# Replacements in an antibody against a winged helix protein

The target is a winged helix DNA-binding domain-containing protein from Actinomycetes; the sequence shown may be only one of its domains.

Target sequence: MAEKPRKGPGEEEGRAGSETWAAKPADLAGMGASAASEVDIDPVIHAQARLRIMATLAAVPVGDELHFPRLRELLDMTAGNLSTHLSKLEGAGYVQQNKTYAGRSPATFLALTPEGRVAFERYVRNLRSLLDA

Starting antibody, heavy and light variable chains, each numbered sequentially: VH: EVQLQESGPSLVKPSQTLSLTCSVTGDSDDFLAWSWIRKFPGNKLEYMGYIGPGGYTDYHPSLKSRISITRDTSKNQYYLQLNSVTTEDTATYYCASLAGSVWGAGTTVTVSS VL: DIVLTQSPATLSVTPGDSVSLSCRASQSISRSLHWYQQKSHESPRLLIKYATNLMSGIPSRFSGSGSGTDFTLSINSVETEDFGMYFCQQSYTVLRTFGGGTKLEIK

Co-folded model of the target and the binder:
Amino acid sequence: MAEKPRKGPGEEEGRAGSETWAAKPADLAGMGASAASEVDIDPVIHAQARLRIMATLAAVPVGDELHFPRLRELLDMTAGNLSTHLSKLEGAGYVQQNKTYAGRSPATFLALTPEGRVAFERYVRNLRSLLDA
Amino acid sequence: EVQLQESGPSLVKPSQTLSLTCSVTGDSDDFLAWSWIRKFPGNKLEYMGYIGPGGYTDYHPSLKSRISITRDTSKNQYYLQLNSVTTEDTATYYCASLAGSVWGAGTTVTVSS
Amino acid sequence: DIVLTQSPATLSVTPGDSVSLSCRASQSISRSLHWYQQKSHESPRLLIKYATNLMSGIPSRFSGSGSGTDFTLSINSVETEDFGMYFCQQSYTVLRTFGGGTKLEIK
């Protein structure tokens, strides 16, 4: 049952001081203004299906990938619904799809991009800030 | 399908601000993040920065003090502003989808007195 | 910055030759390496993403290999349309960087 994520395209390993985490300090410093509010909530992530996808992929260790059928199973989505949302996330630059083979069968493996991981962390931080008010 | 077109001045004087527009036409619903890249004389490419679907931007560290990337989603346009230009900013400027699958034709900007 | 070093700077070949272009990263970038072709007066064209994934519409004579720090773009039986500049680009960090390029020219 528990299909293990396979190694995928390298994700930056939790470099907390990396420029990707702090890539937009001005947005954080500007919270509290209307203009800063407009850029704080990511509309691609702020949708039930895509938030669940992002959260699930964020739990995959950096450097690993998750097989499409496993992701579908974890989210309890149809293949078509999942594929549609993954395409939107890929268009935003948040998810990478590695189309390859598992044995002799075509296979698709998923992971967050560096941009996607930073965007998800920002989304979570902004949401927590609003809820703590 | 989707087409990108850069527009703006071809000549800018030193110390002025370079402003370029990327106009996106066609079926662009699947492209939600956009980047600016420039090519210097001598064939060197530099990634300048991007803007994502939430308006989040990230910039090349050497440009952070003088670059701004903005958008008008109602016009499907993306803007580059580069302040305080010098002759070293002479380049061909491209807009592209973040993944690099679609590029504009490029616009050459010369910075000269 | 992650520095990408491409070699050779220029590669002169006869159509029909098979060639390999090298890209070396200053640190491990796993498979987050992409290859572009740029011909004179054209925009860059993405050939291969994530080291090995050939883009739709790109001839099968192109292939990519490598991971970590050492990457190779291979062209089996170079055709006249293949001459031009080739760039590698990493997306391992949000700050994307390009290699200096390899010029593939007719001998």

Nothing here has been tested at the bench: the structures and every effect on binding are a model's predictions.

1. Does heavy A99P + light V94L, one replacement in CDR-H3 and one in CDR-L3, strengthen how the binder holds onto the target?

Result: Yes, predicted binding strengthens, and by a large margin. Heavy Ala99 has no steady contact with the target, whereas Pro99 rests against target Gly91. Light Leu94 keeps the contacts Val94 has, with target Pro114 and Glu115. The pose shifts, and light Asn53 gains a hydrogen bond to the backbone of target Lys99, while light Tyr50 loses its hydrogen bond to target Gln96. The added nonpolar surface probably helps, but the two replacements are not separated. This mutant becomes the template.

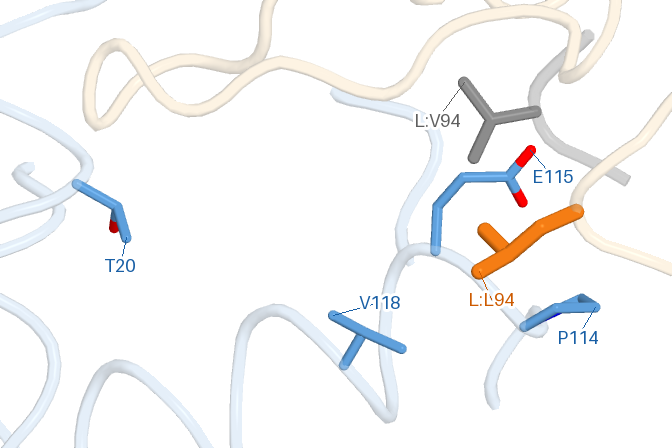
Light V94L, with the old side chain in gray, the new one in orange and target residues Thr20, Pro114, Glu115 and Val118 in blue. Dashes in these pictures mark polar contacts in a single prediction; the discussion ignores those that don't recur across predictions.

2. If the heavy P99Y variant, a single replacement in CDR-H3, were made, would it lose grip on the target?

Result: Yes, its grip is predicted to loosen, a plain loss. Pro99 touches target Gly91. Tyr99 looks busier: it lies against target Glu90 and Gly93 and forms hydrogen bonds to the backbone of Gly93 and Val95. But the pose shifts, and light Asn53 gives up its contacts with target Lys99. Tyrosine's bulk may force that trade, so the new contacts come at a cost elsewhere. The template stays.

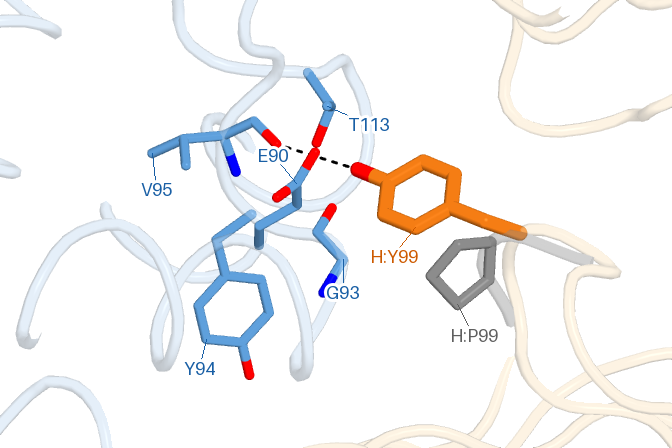
Heavy P99Y, with the old binder laid onto the new pose, beside target residues Glu90, Gly93, Tyr94, Val95 and Thr113.

3. What's the verdict on heavy Y50I + light K49V, which alters CDR-H2 and a light-chain framework position?

Result: Unfavourable, with far weaker predicted binding. In the template, heavy Tyr50 lies against target Glu115, and light Lys49 forms a salt bridge with target Glu90. The model cannot place this mutant reliably, so there are no new contacts to read. Valine carries no charge and cannot replace the salt bridge, which may be part of the loss; the share due to Ile50 is unknown. The template is unchanged.

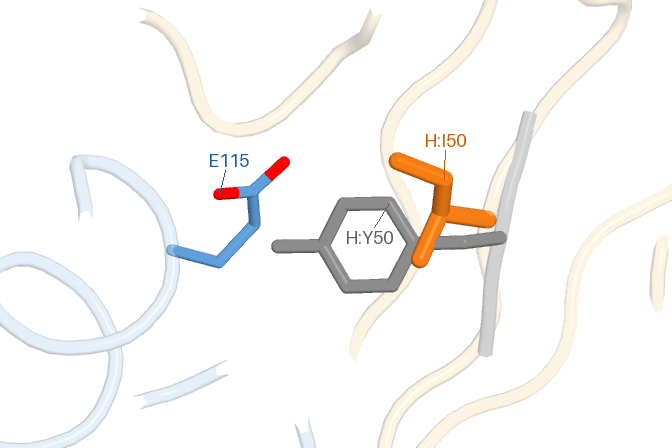
Heavy Y50I, laid onto the earlier design's pose, beside target residue Glu115.

4. Determine whether the light N53L + light R96Y variant, with replacements in CDR-L2 and CDR-L3, retains, exceeds, or falls short of the binding of the running best.

Result: It falls far short of it, by prediction. Asn53 forms hydrogen bonds with target Asn98 and the backbone of target Lys99. Leu53 still touches both residues but makes neither bond. Arg96 has a salt bridge with target Glu115; Tyr96 keeps only a hydrogen bond and contact there. The shifted pose also costs heavy Pro99 its contact with target Gly91. Losing polar and charged partners together is a likely cause, though neither replacement is tested alone. The template carries on.

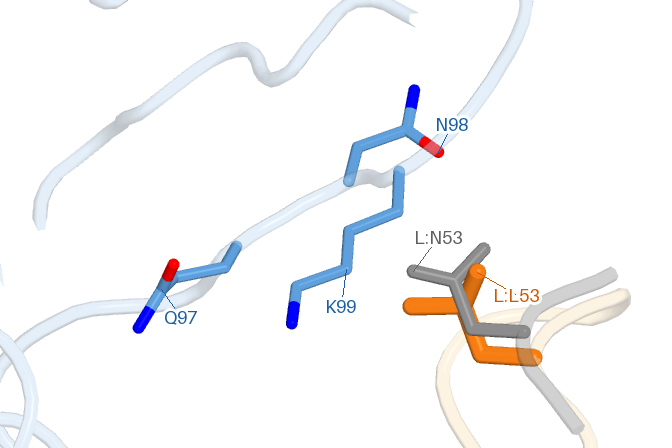
Light N53L beside target residues Gln97, Asn98 and Lys99.

5. How does the light S91N variant, a single replacement in CDR-L3, stack up against the running best on binding?

Result: Ahead of it, by a plain margin in the prediction. Ser91 has only marginal contact with target Pro114. Asn91 makes a hydrogen bond to target Glu115, and in the shifted pose heavy Pro99 also reaches target Gly93. Asparagine's longer polar side chain probably suits the acidic residue here. This mutant is the new template.

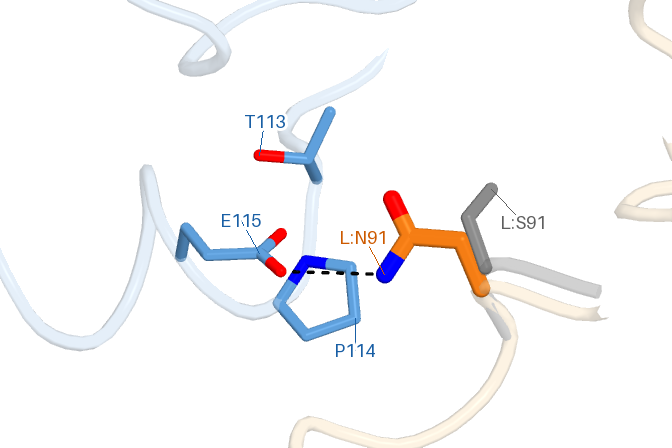
Light S91N beside target residues Thr113, Pro114 and Glu115.

6. Does heavy Y56I + heavy P99A, pairing a CDR-H2 replacement with one in CDR-H3, strengthen how the binder holds onto the target?

Result: No, predicted binding gets far weaker. Tyr56 rests against target Arg122 and has a hydrogen bond to target Asn126. Ile56 still touches Arg122, and Ala119 as well, but cannot make that bond. Ala99 loses the steady contacts Pro99 has with target Gly91 and Gly93. Light Asn91 also loses its hydrogen bond to target Glu115. Heavy Leu32 gains contacts with target Gly91 and Ala92, evidently not enough to compensate. Less polar reach at 56 and less surface at 99 may both matter; the pair cannot say which dominates. The template stays in place.

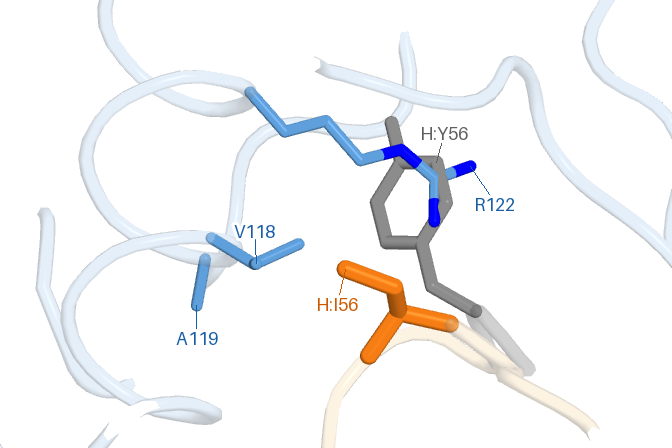
Heavy Y56I, with the old binder laid onto the new pose, beside target residues Val118, Ala119 and Arg122.

7. If the heavy G54V + heavy Y56R variant, with both replacements in CDR-H2, were made, would it lose grip on the target?

Result: Yes, its grip is expected to loosen, by a plain margin. Gly54 only grazes target Asp40, Asp42 and Pro43, while Val54 settles against Asp42. Arg56, however, puts a positive charge close to target Arg122, where Tyr56 made favorable contact. Light Asn91 again loses its hydrogen bond to target Glu115. Repulsion between the two arginines is a plausible reason, although Val54 may contribute. The template is kept.

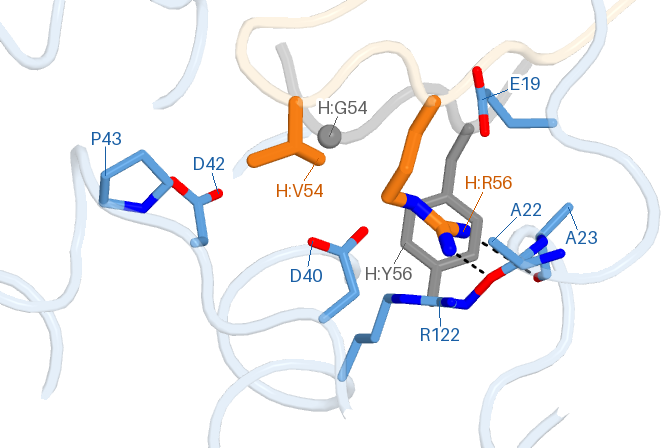
Heavy Y56R and heavy G54V beside target residues Glu19, Ala22, Ala23, Asp40, Asp42, Pro43 and Arg122.

8. What's the verdict on heavy G54F + light Y50H, one replacement in CDR-H2 and one in CDR-L2?

Result: Unfavourable, with far weaker predicted binding. Phe54 makes broad contact with target Asp40, Ile41, Asp42 and Pro43, where Gly54 makes almost none. Light His50 keeps Tyr50's contact with target Gln96 and adds Asn98. Yet the pose shifts and heavy Pro99 loses both target Gly91 and Gly93. The large Phe54 ring may push the binder out of its better placement, but His50 could share the blame. The template does not change.

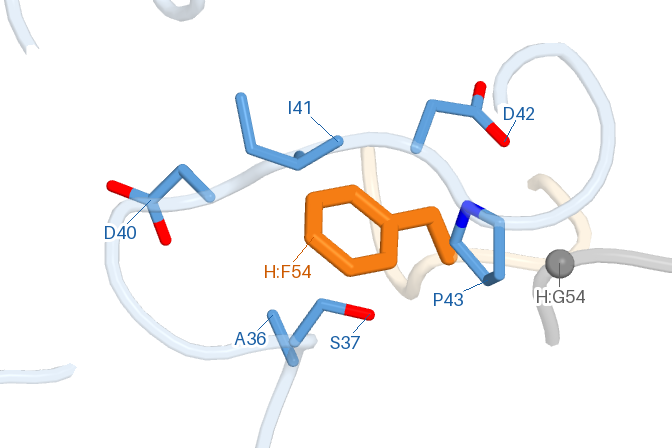
Heavy G54F beside target residues Ala36, Ser37, Asp40, Ile41, Asp42 and Pro43.

9. Determine whether the heavy L32D + light Y50L variant, with replacements in CDR-H1 and CDR-L2, retains, exceeds, or falls short of the binding of the running best.

Result: It exceeds it, by a plain predicted margin. Leu32 lies against target Gly91. Asp32 forms a salt bridge with target Lys88, touches Val44 and Ala92, and shares a backbone-to-backbone hydrogen bond with Gly91. Light Leu50 keeps Tyr50's contact with target Gln96 and adds Asn98. There are costs: heavy Pro99 loses target Gly93, and light Arg31 loses its salt bridge with target Glu65. The opposite charges of Asp32 and Lys88 offer a likely reason for the gain, but Leu50's share is not isolated. This mutant becomes the template.

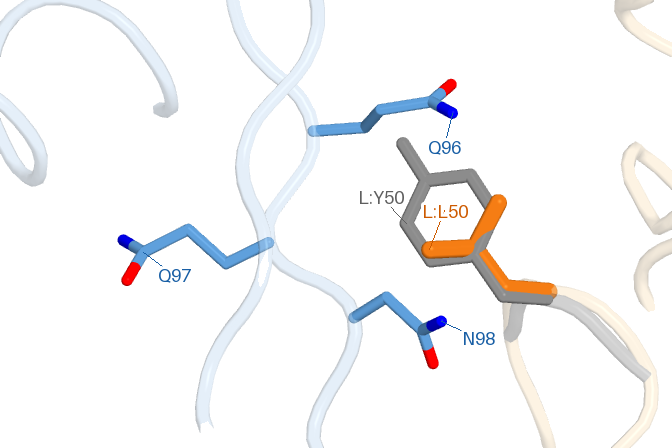
Light Y50L, with the old binder laid onto the new pose, beside target residues Gln96, Gln97 and Asn98.

10. How does the heavy Y50R + heavy Y56R variant, with two replacements in CDR-H2, stack up against the running best on binding?

Result: Far behind it, by prediction. The template's Tyr50 rests against target Glu115 and its Tyr56 against target Arg122. With both turned to arginine, the model offers no trustworthy placement, so the new contacts are unknown. An arginine at 56 would probably face unfavorable charge near Arg122; what Arg50 does alone remains open. The template holds.

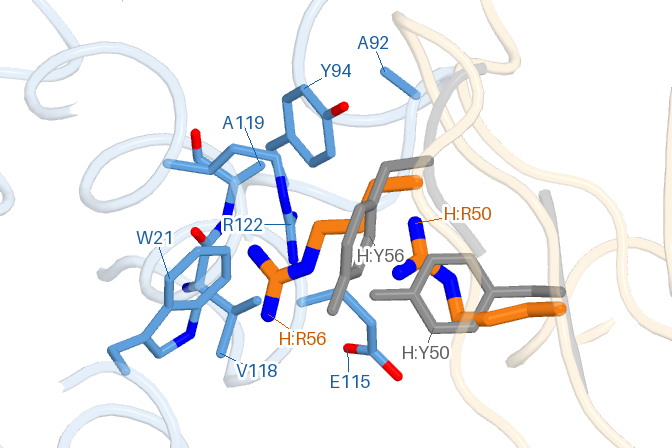
Heavy Y56R and heavy Y50R, laid onto the earlier design's pose, beside target residues Trp21, Ala92, Tyr94, Glu115, Val118, Ala119 and Arg122.

11. Does heavy G54A, a single small replacement in CDR-H2, strengthen how the binder holds onto the target?

Result: No, binding is predicted to get far weaker. Gly54 only grazes target Val39, Asp40, Asp42 and Pro43. In the mutant the binder adopts a different pose, and Ala54 sits at the edge of target Glu121 instead. The contacts do not explain why one added methyl group costs so much, but with no second replacement the loss belongs to this one. The template remains.

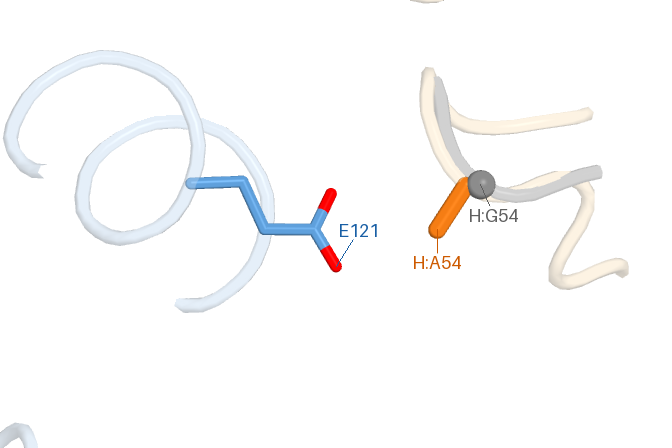
Heavy G54A, with the old binder laid onto the new pose, beside target residue Glu121.

12. If the heavy F31G + light L94E variant, changing CDR-H1 and CDR-L3, were made, would it lose grip on the target?

Result: Yes, its grip is predicted to loosen greatly. Light Leu94 lies against target Pro114 and Glu115; Glu94 keeps only Glu115, a residue of the same charge. Heavy Phe31 and its replacement Gly31 both make only slight contact. Nearby, heavy Asp32 loses its salt bridge with target Lys88, and the backbone of heavy Asp29 loses its hydrogen bond to that lysine. Repulsion between the two glutamates may contribute, but the effect of Gly31 cannot be separated. The template is retained.

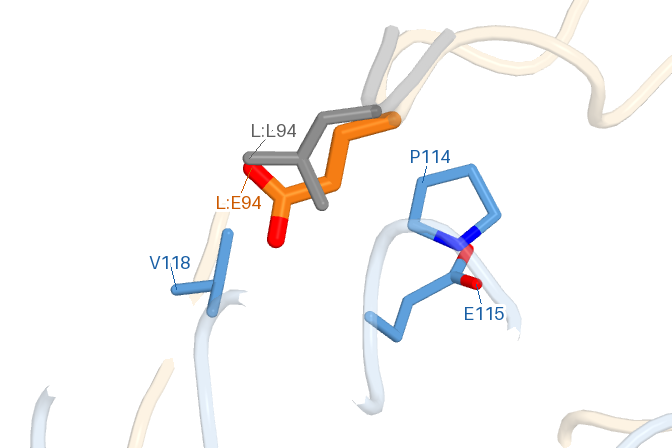
Light L94E beside target residues Pro114, Glu115 and Val118.

13. What's the verdict on light R31S + light L50N, in CDR-L1 and CDR-L2?

Result: Unfavourable, with far weaker predicted binding. Arg31 has a hydrogen bond to target Asn98, while the shorter Ser31 only brushes Asn98 and Pro9. Leu50 rests against target Gln96 and Asn98; Asn50 exchanges that for a hydrogen bond to the backbone of Gln97. Light Asn91 also loses its bond to target Glu115. Serine's shorter reach probably hurts, though the pair leaves the balance between 31 and 50 unsettled. The template stands.

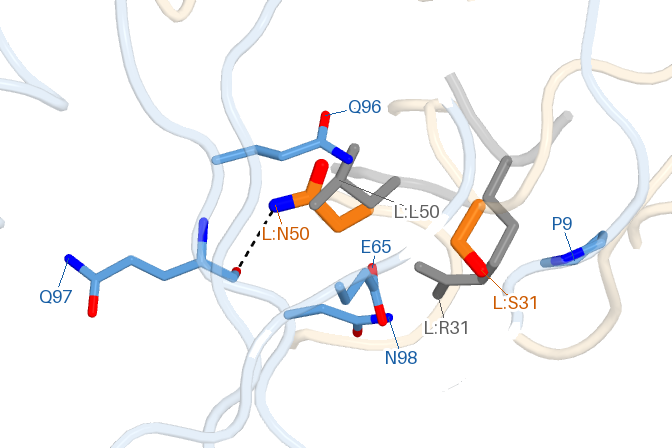
Light L50N and light R31S beside target residues Pro9, Glu65, Gln96, Gln97 and Asn98.

14. Determine whether the heavy A33Y + light L50T variant, with replacements in CDR-H1 and CDR-L2, retains, exceeds, or falls short of the binding of the running best.

Result: It falls far short of it in the prediction. Heavy Ala33 lies against target Ala92, and light Leu50 touches target Gln96 and Asn98. The model finds no dependable placement for the mutant, so its contacts cannot be compared. Tyrosine is much larger than alanine and may not fit at 33, but Thr50 could also contribute. The template is unchanged.

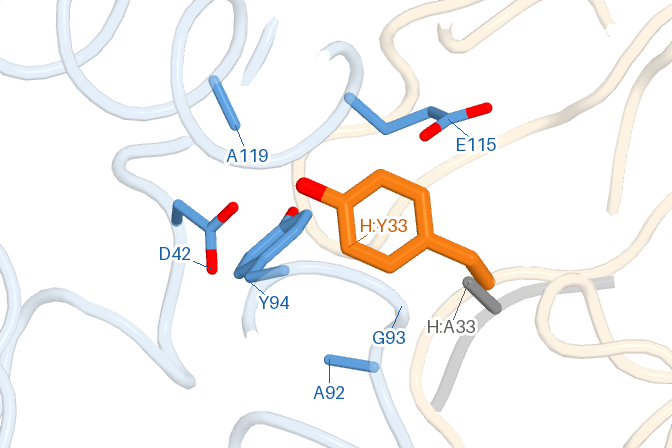
Heavy A33Y, laid onto the earlier design's pose, beside target residues Asp42, Ala92, Gly93, Tyr94, Glu115 and Ala119.

The overall best is the mutant from trial 9. It differs from the start by heavy L32D and A99P and light Y50L, S91N and V94L, and is predicted to bind far better.

Final antibody, heavy and light variable chains: VH: EVQLQESGPSLVKPSQTLSLTCSVTGDSDDFDAWSWIRKFPGNKLEYMGYIGPGGYTDYHPSLKSRISITRDTSKNQYYLQLNSVTTEDTATYYCASLPGSVWGAGTTVTVSS VL: DIVLTQSPATLSVTPGDSVSLSCRASQSISRSLHWYQQKSHESPRLLIKLATNLMSGIPSRFSGSGSGTDFTLSINSVETEDFGMYFCQQNYTLLRTFGGGTKLEIK

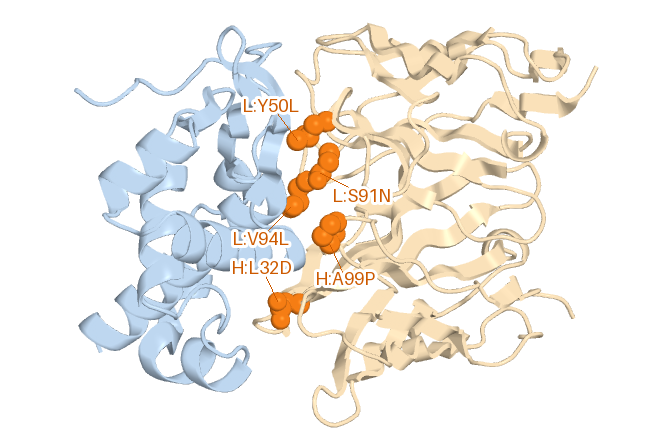
The whole final complex, with the target in pale blue, the binder in pale orange and the side chains that differ from the start as orange spheres.

What does this target want from a binder? The predictions favor matching its charges. Light Lys49 pairs with target Glu90, light Arg96 with Glu115 and heavy Asp32 with Lys88. Light Asn91, tested alone, adds a favorable polar contact to Glu115. Light Arg31 and Asn53 supply hydrogen bonds around target Asn98 and Lys99.

Elsewhere, shape and modest nonpolar surface seem to matter. Heavy 99 favors proline: tyrosine loses on its own, and alanine loses in a pair. Heavy 54 favors glycine: alanine fails alone, and valine and phenylalanine fail in pairs. Heavy 33 appears to suit a small alanine, and light 94 a leucine. Light 50 does best as leucine, with histidine, asparagine and threonine all in losing pairs. Tyrosine looks preferable at heavy 50 and 56, where every replacement tried loses, though always alongside another.

The things to avoid are a positive charge near target Arg122, a negative one at light 94 near Glu115, and bulk at heavy 54 or 99, even when it brings new contacts. Where replacements came in pairs, these lessons remain tentative.